The starting design is a 66-residue minibinder with three helices, and the modelling finds no reliable way to seat it on its target, a coenzyme Q-binding protein COQ10 START domain-containing protein from Bacillaceae. Every structure here, and every rise or fall in binding, is a prediction rather than a measurement.

Target sequence: MKIYTMENSLIVNAPISEVWEFFSNPNNLAVLTPPKFKLQFVQEPPSSMLTGQRISYSLSPFPGFRTRWEGEIKEVAKLKRFIDEQQKGPFAYWRHEHLFFHNEEGTEVRDHLQYALPFGAIGTAFHPFVKGKMTEMFTYRNDKVKKIFS

Starting binder: EDEFAELEEFVEGLSREELKARAREMRRALREFRENASKYGNPEFARYYERYARVFLRFARKILEQ

This is the structural model for those sequences.
């Protein structure tokens, strides 16, 4: 199983407590997801994040395909990081580490994403397209966060 | 048609050499996928990825035969 990685980093001009509070509220996932993916929660998630928590939603990751996605919060270290992993969804593997650092410019938010595509050689052949879509999602998220904390 | 607009744009953005290489890889991948289809645990996702591969090859053929 081939594991791909993606990294993202953003400096937010706001205190780490405010940035953490925003990112650690699962309801804000909808704000940070491009509208064309039409994210809908299966059940309203709690407003705070806890280890072991499961979050279920549906979305259209590709044109003409709607699926349910379920993630589990594997770790919450307040003001430092949280980790989510896919339990059900379009990837063969998904582990997303969200890191938070205080600095003189405000708060740095880093993402370390590990993922694998299903279905062997088909997944490998489509990886460049999938990577492009993942890049689009992080670009949207970065722009949205900058506007929210501007 | 709109379902695959992003894929068509991606295919159109490849050089001819890149497109030839990816089409060759995709044809091999489809053969392996079909030989192993019963082993996949997510048939809904499997059908979608197979359809996507076939559409990719249709766009590739259209361009490479020009």
């Amino acid at each position: 199983m081939k594991i791909y990685t993606m990294e993202n980093s953003l400096i937010v001009n706001a205190p780490i407590s405010e940035v953490w509070e925003f990112f650690s509220n699962p309801n804000n996932l909808a704000v940070l997801t491009p509208p064309k993916f039409k994210l809908q929660f299966v059940q309203e998630p709690p407003s705070s994040m806890l280890t072991g928590q499961r979050i279920s939603y549906s979305l259209s990751p590709f044109p003409g395909f709607r699926t349910r996605w379920e993630g589990e919060i594997k770790e919450v270290a307040k003001l430092k990081r949280f980790i989510d992993e896919q339990q059900k969804g379009p990837f063969a593997y998904w582990r997303h580490e969200h890191l938070f650092f205080h600095n003189e410019e405000g708060t740095e938010v880093r993402d370390h994403l590990q993922y694998a595509l299903p279905f062997g050689a088909i997944g490998t052949a489509f990886h460049p397209f999938v990577k492009g879509k993942m890049t689009e999602m992080f670009t949207y998220r970065n722009d949205k966060v900058k506007k929210i904390f501007s | 048609e709109d379902e695959f607009a992003e894929l068509e744009e991606f295919v159109e953005g490849l050089s001819r050499e890149e497109l030839k290489a990816r089409a060759r890889e995709m044809r091999r991948a489809l053969r392996e996928f079909r030989e192993n289809a019963s082993k996949y645990g997510n048939p809904e996702f499997a059908r979608y990825y197979e359809r996507y591969a076939r559409v990719f090859l249709r766009f590739a053929r259209k361009i490479l035969e020009q």

Each variant is compared with the parent sequence, meaning the best design up to that point. Swaps are always in the binder.

What does E32→D do in the second helix? Computed binding stays about level. The side chain shortens but keeps its negative charge, and neither version of the binder settles on the target. The parent sequence stands.

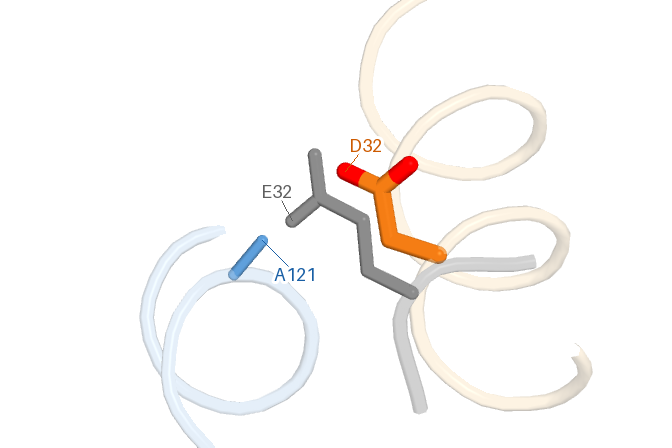
E32→D near target A121, with the old side chain in gray, the new one in orange and target residues in blue. In every panel, a dashed line is a polar contact in that particular model; the description keeps to bonds found in a majority of the models.

What happens when F10→N is paired with F56→L? Computed binding goes down, and both swaps are dropped. Aromatic rings leave the first and third helices, but with no dependable placement before or after, the loss cannot be traced to a contact or to either swap.

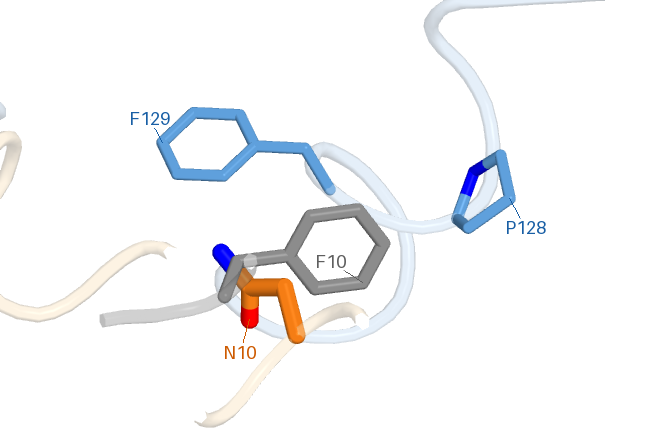
F10→N with target P128 and F129.

How does Y49→D fare in the third helix? It sends computed binding down and is not kept. A short acid replaces a large aromatic side chain, though both placements are too uncertain to show why that matters.

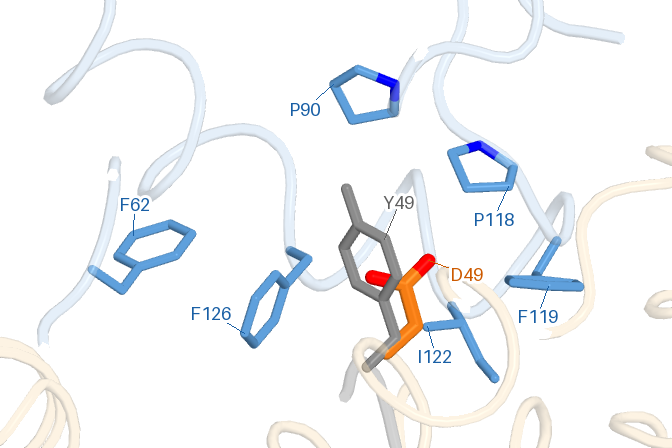
Y49→D with target F62, P90, P118, F119, I122 and F126.

What about Y52→F, a turn further along? Computed binding hardly moves. Removing the hydroxyl leaves the binder's position unresolved, and the parent sequence keeps its tyrosine.

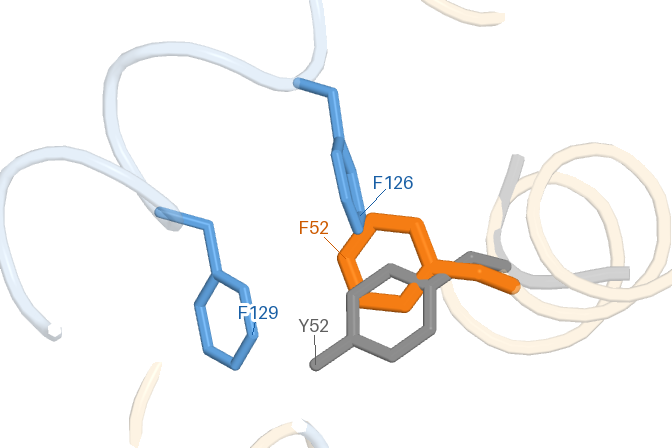
Y52→F with target F126 and F129.

What does F4→Y do in the loop at the binder's start? Computed binding is much the same. The added hydroxyl brings no reliable placement, so F4 stays.

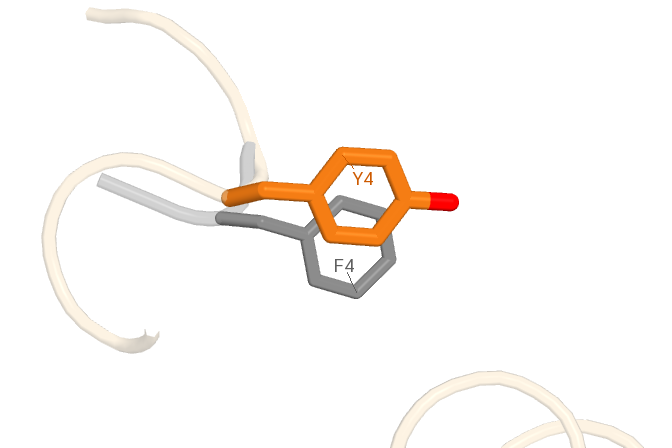
F4→Y, with no target residue close enough to draw.

How does F33→L fare in the second helix? It leaves computed binding about where it was. One hydrophobic side chain replaces another in a binder that is still unseated, and the swap is set aside.

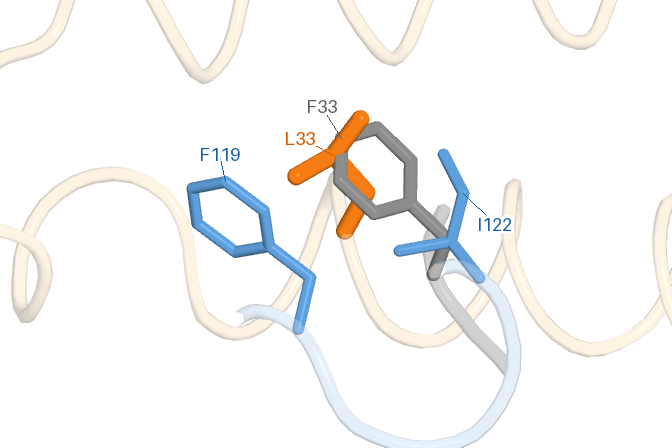
F33→L with target F119 and I122.

What comes of E3→P in the opening loop? Computed binding holds steady. Proline removes a charge and restricts the backbone, but the binder's position remains uncertain, and E3 is retained.

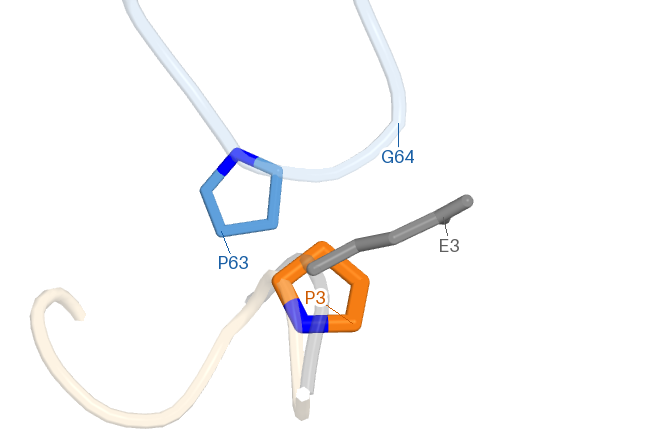
E3→P with target P63 and G64.

And E3→S together with E32→R? Computed binding again changes little. This variant can be placed, with S3 grazing target F62 and R32 finding no consistent partner, but neither swap is carried forward.

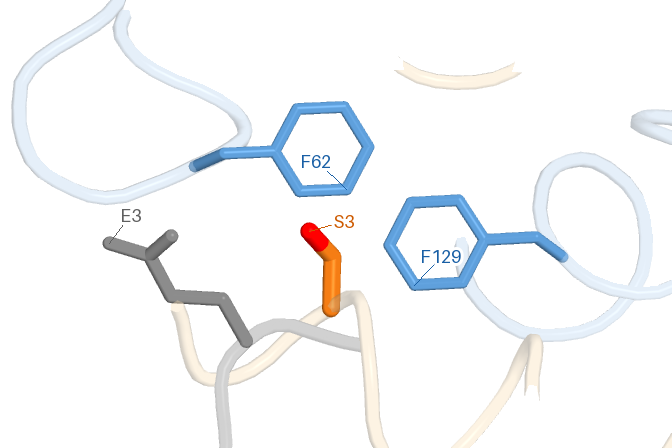
E3→S with target F62 and F129, the old binder laid onto the new pose.

What does Y49→V do? Computed binding goes up, and this variant becomes the parent sequence. Where the tyrosine version had no settled position, V49 rests against target F119 and I122. Since aspartate fared worse here, the likely preference is for a side chain both compact and nonpolar, able to nestle against these greasy residues.

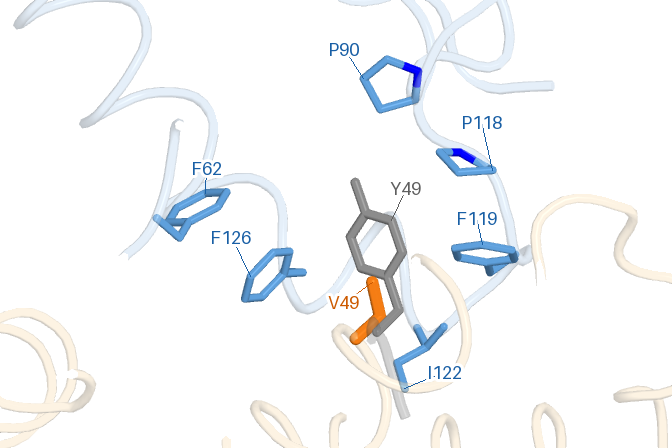
Y49→V with target F62, P90, P118, F119, I122 and F126.

How does E3→S fare alone, with V49 in place? Computed binding goes down. In the parent sequence E3 lies against target P63, whereas the serine variant has no trustworthy placement. Glutamate's longer chain may help steady this end of the binder, so it stays.

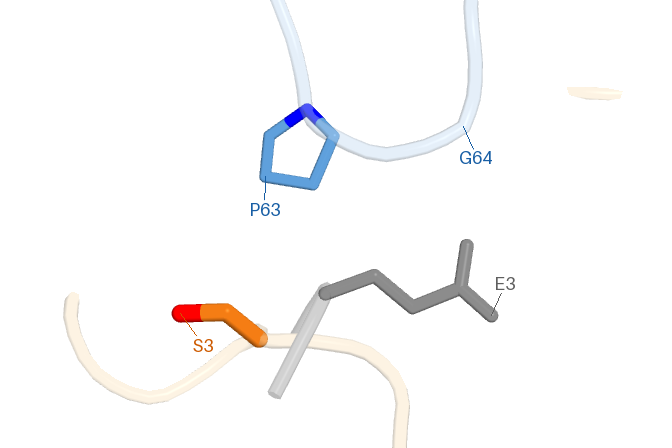
E3→S with target P63 and G64.

What follows from A29→G in the second helix? Computed binding goes up, and the glycine is kept. A29 pressed on target A121 and I122, which G29 only brushes. Meanwhile binder R22 gains hydrogen bonds to the backbone of target T124 and A125, and binder M26 reaches target I122, though binder E25 loses touch with A125. Glycine usually costs helix stability, but here removing a methyl group may let the helix settle more snugly.

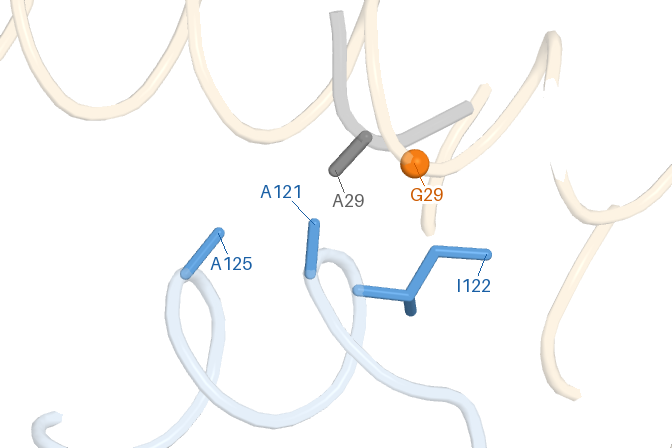
A29→G with target A121, I122 and A125.

What does F10→Y do in the first helix? Computed binding goes down, so the swap is discarded. Both rings lie against target P128 and F129. However, binder R22 loses its two backbone hydrogen bonds and binder Y48 leaves target F62, while binder E3 and E25 pick up target G64 and A125, respectively. The hydroxyl may nudge the binder out of its fit without winning a new partner of its own.

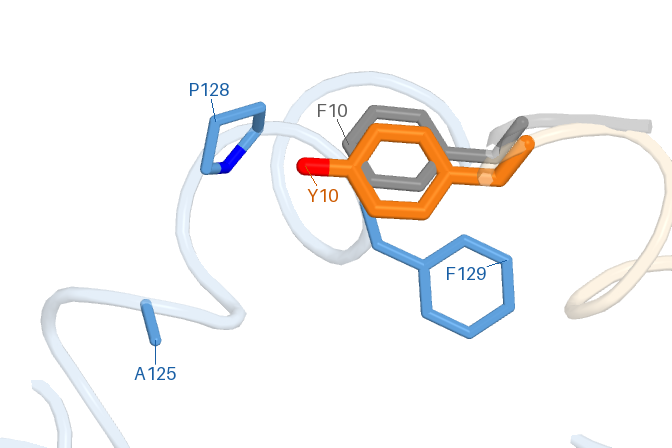
F10→Y with target A125, P128 and F129.

How about M26→Q in the second helix? Computed binding goes down sharply, and methionine stays. M26 sits among target I122, A125 and F126, while the glutamine variant can no longer be placed reliably. The side chains are similar in length, which suggests that a polar amide is unwelcome in this hydrophobic patch.

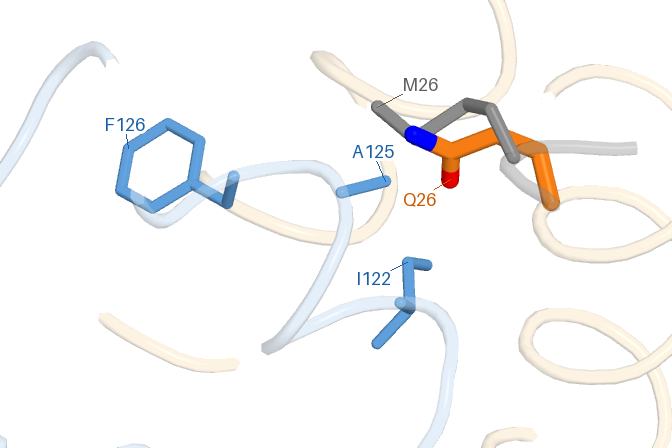
M26→Q with target I122, A125 and F126.

What happens with F10→H and G29→M together? Computed binding goes down a long way, and neither is kept. The parent sequence has F10 against target P128 and F129 and G29 skimming target A121 and I122; the variant has no dependable position. A more polar ring at 10 or crowding at 29 could be responsible, and the pair cannot separate them.

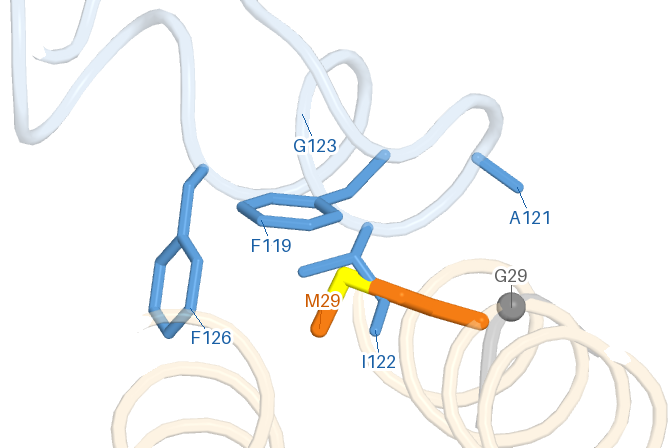
G29→M with target F119, A121, I122, G123 and F126, the variant laid onto the earlier design's pose.

What does F10→W do? Computed binding goes up by a large margin, giving a new parent sequence. W10 keeps phenylalanine's contacts with target P128 and F129 and also reaches F126, while binder E25 regains target A125. The broad double ring probably covers more of this hydrophobic surface, something tyrosine's polar tip could not offer.

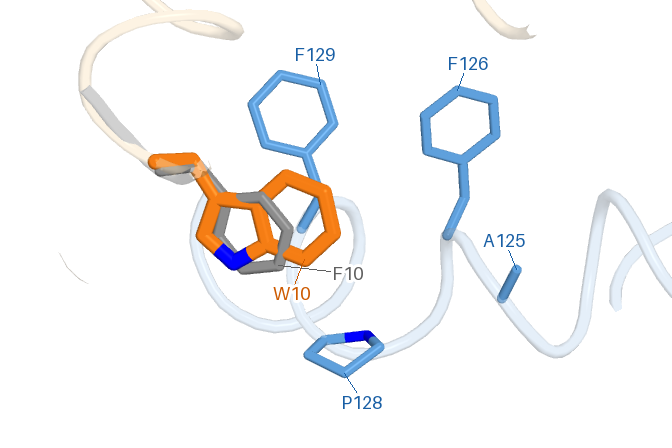
F10→W with target A125, F126, P128 and F129.

How does M26→F fare? Computed binding goes down steeply, and the swap is rejected. F26 still meets target A125 and F126 but misses I122. Binder V49 gains target F126, yet W10 loses it, and binder L7 and A53 come away from target F129 and I122, respectively. Taken with the glutamine result, this suggests the site needs methionine's slim, flexible shape as well as its nonpolar character.

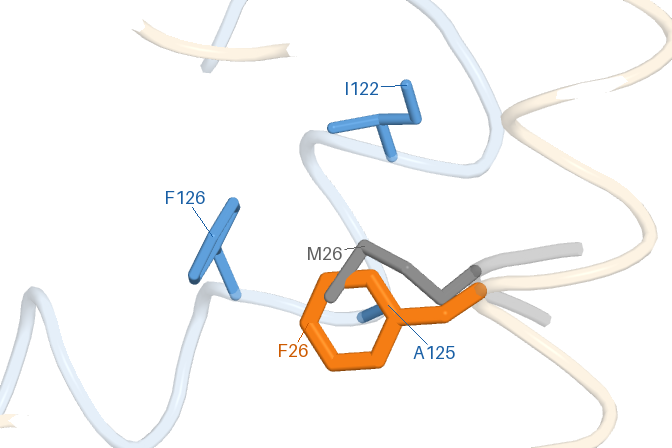
M26→F with target I122, A125 and F126.

What do F45→L and Y48→Q do together in the third helix? Computed binding goes up, and both join the parent sequence. L45 touches target F65, P90 and F119, just as phenylalanine did. Y48 lay against target F62 and F65 and hydrogen-bonded to the P63 backbone; Q48 keeps F65 and bonds to the backbone of target R66 instead. Binder Y52 now takes up the P63 bond, while binder V49 gains target F65 and binder E3 gains target G64. Slimmer side chains may fit this loop better, though neither swap can be credited alone.

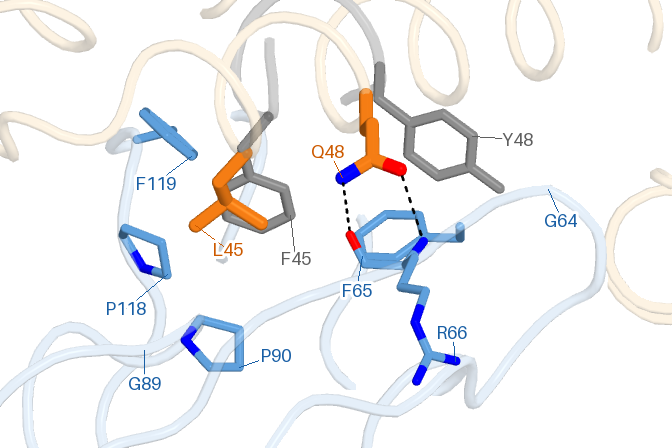
F45→L and Y48→Q with target G64, F65, R66, G89, P90, P118 and F119.

What does F33→L do in this parent sequence? Computed binding is essentially unchanged, so F33 stays. Either side chain rests on target F119 and I122, suggesting that a ring is not essential here. Binder Y52 gains target F62, while binder Y40 and A53 lose target P118 and I122, respectively.

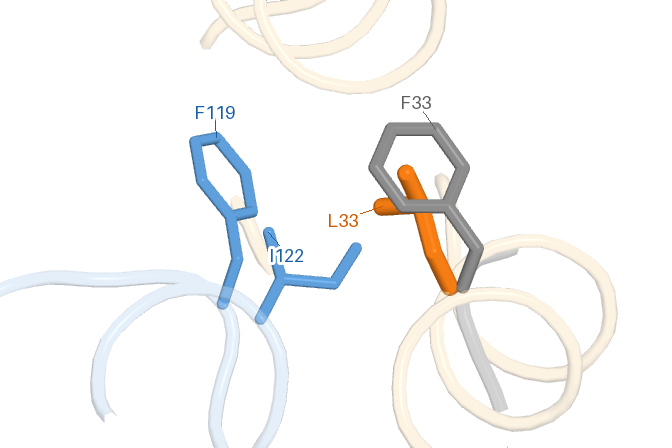
F33→L with target F119 and I122.

The best design overall carries F10→W, A29→G, F45→L, Y48→Q and Y49→V. Its computed binding is far above that of the start, and its interface is predicted with confidence.

Final binder: EDEFAELEEWVEGLSREELKARAREMRRGLREFRENASKYGNPELARQVERYARVFLRFARKILEQ

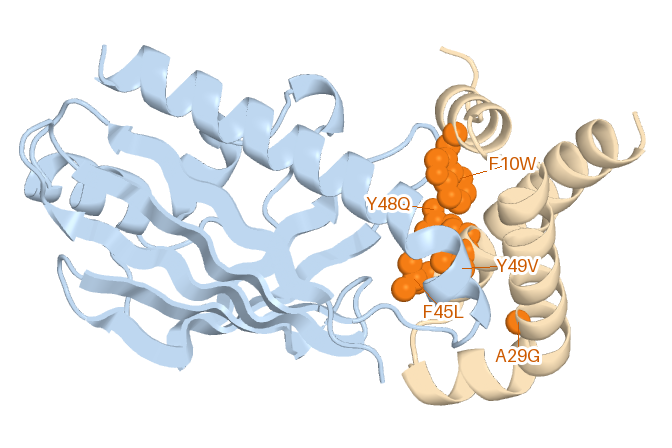
The whole final complex, with the target in pale blue, the binder in pale orange and the side chains that differ from the start as orange spheres.

So what does this target want from a binder? The predictions favor hydrophobic cover over target F65, F119, I122, F126, P128 and F129, with side chains sized to each spot. That means a broad tryptophan at binder position 10, a flexible methionine at 26, glycine at 29 and a compact valine at 49, while phenylalanine and leucine serve about equally at 33. Binder L7, L30, Y40, L45, A46, Y52, A53 and F56 fill out this surface, though their individual contributions are not established.

Around it, the modelled polar contacts mostly go to the target's backbone: binder R22 to A125, Q48 to R66 and Y52 to P63. Binder E6 forms a salt bridge with target K133, although it also sits near the like charge of target E136, and binder E3 lies along target P63 and G64.

The predictions argue against glutamine or phenylalanine at 26, aspartate or tyrosine at 49, tyrosine at 10 and, once the binder is seated, serine at 3. Position 29 appears best left as small as possible.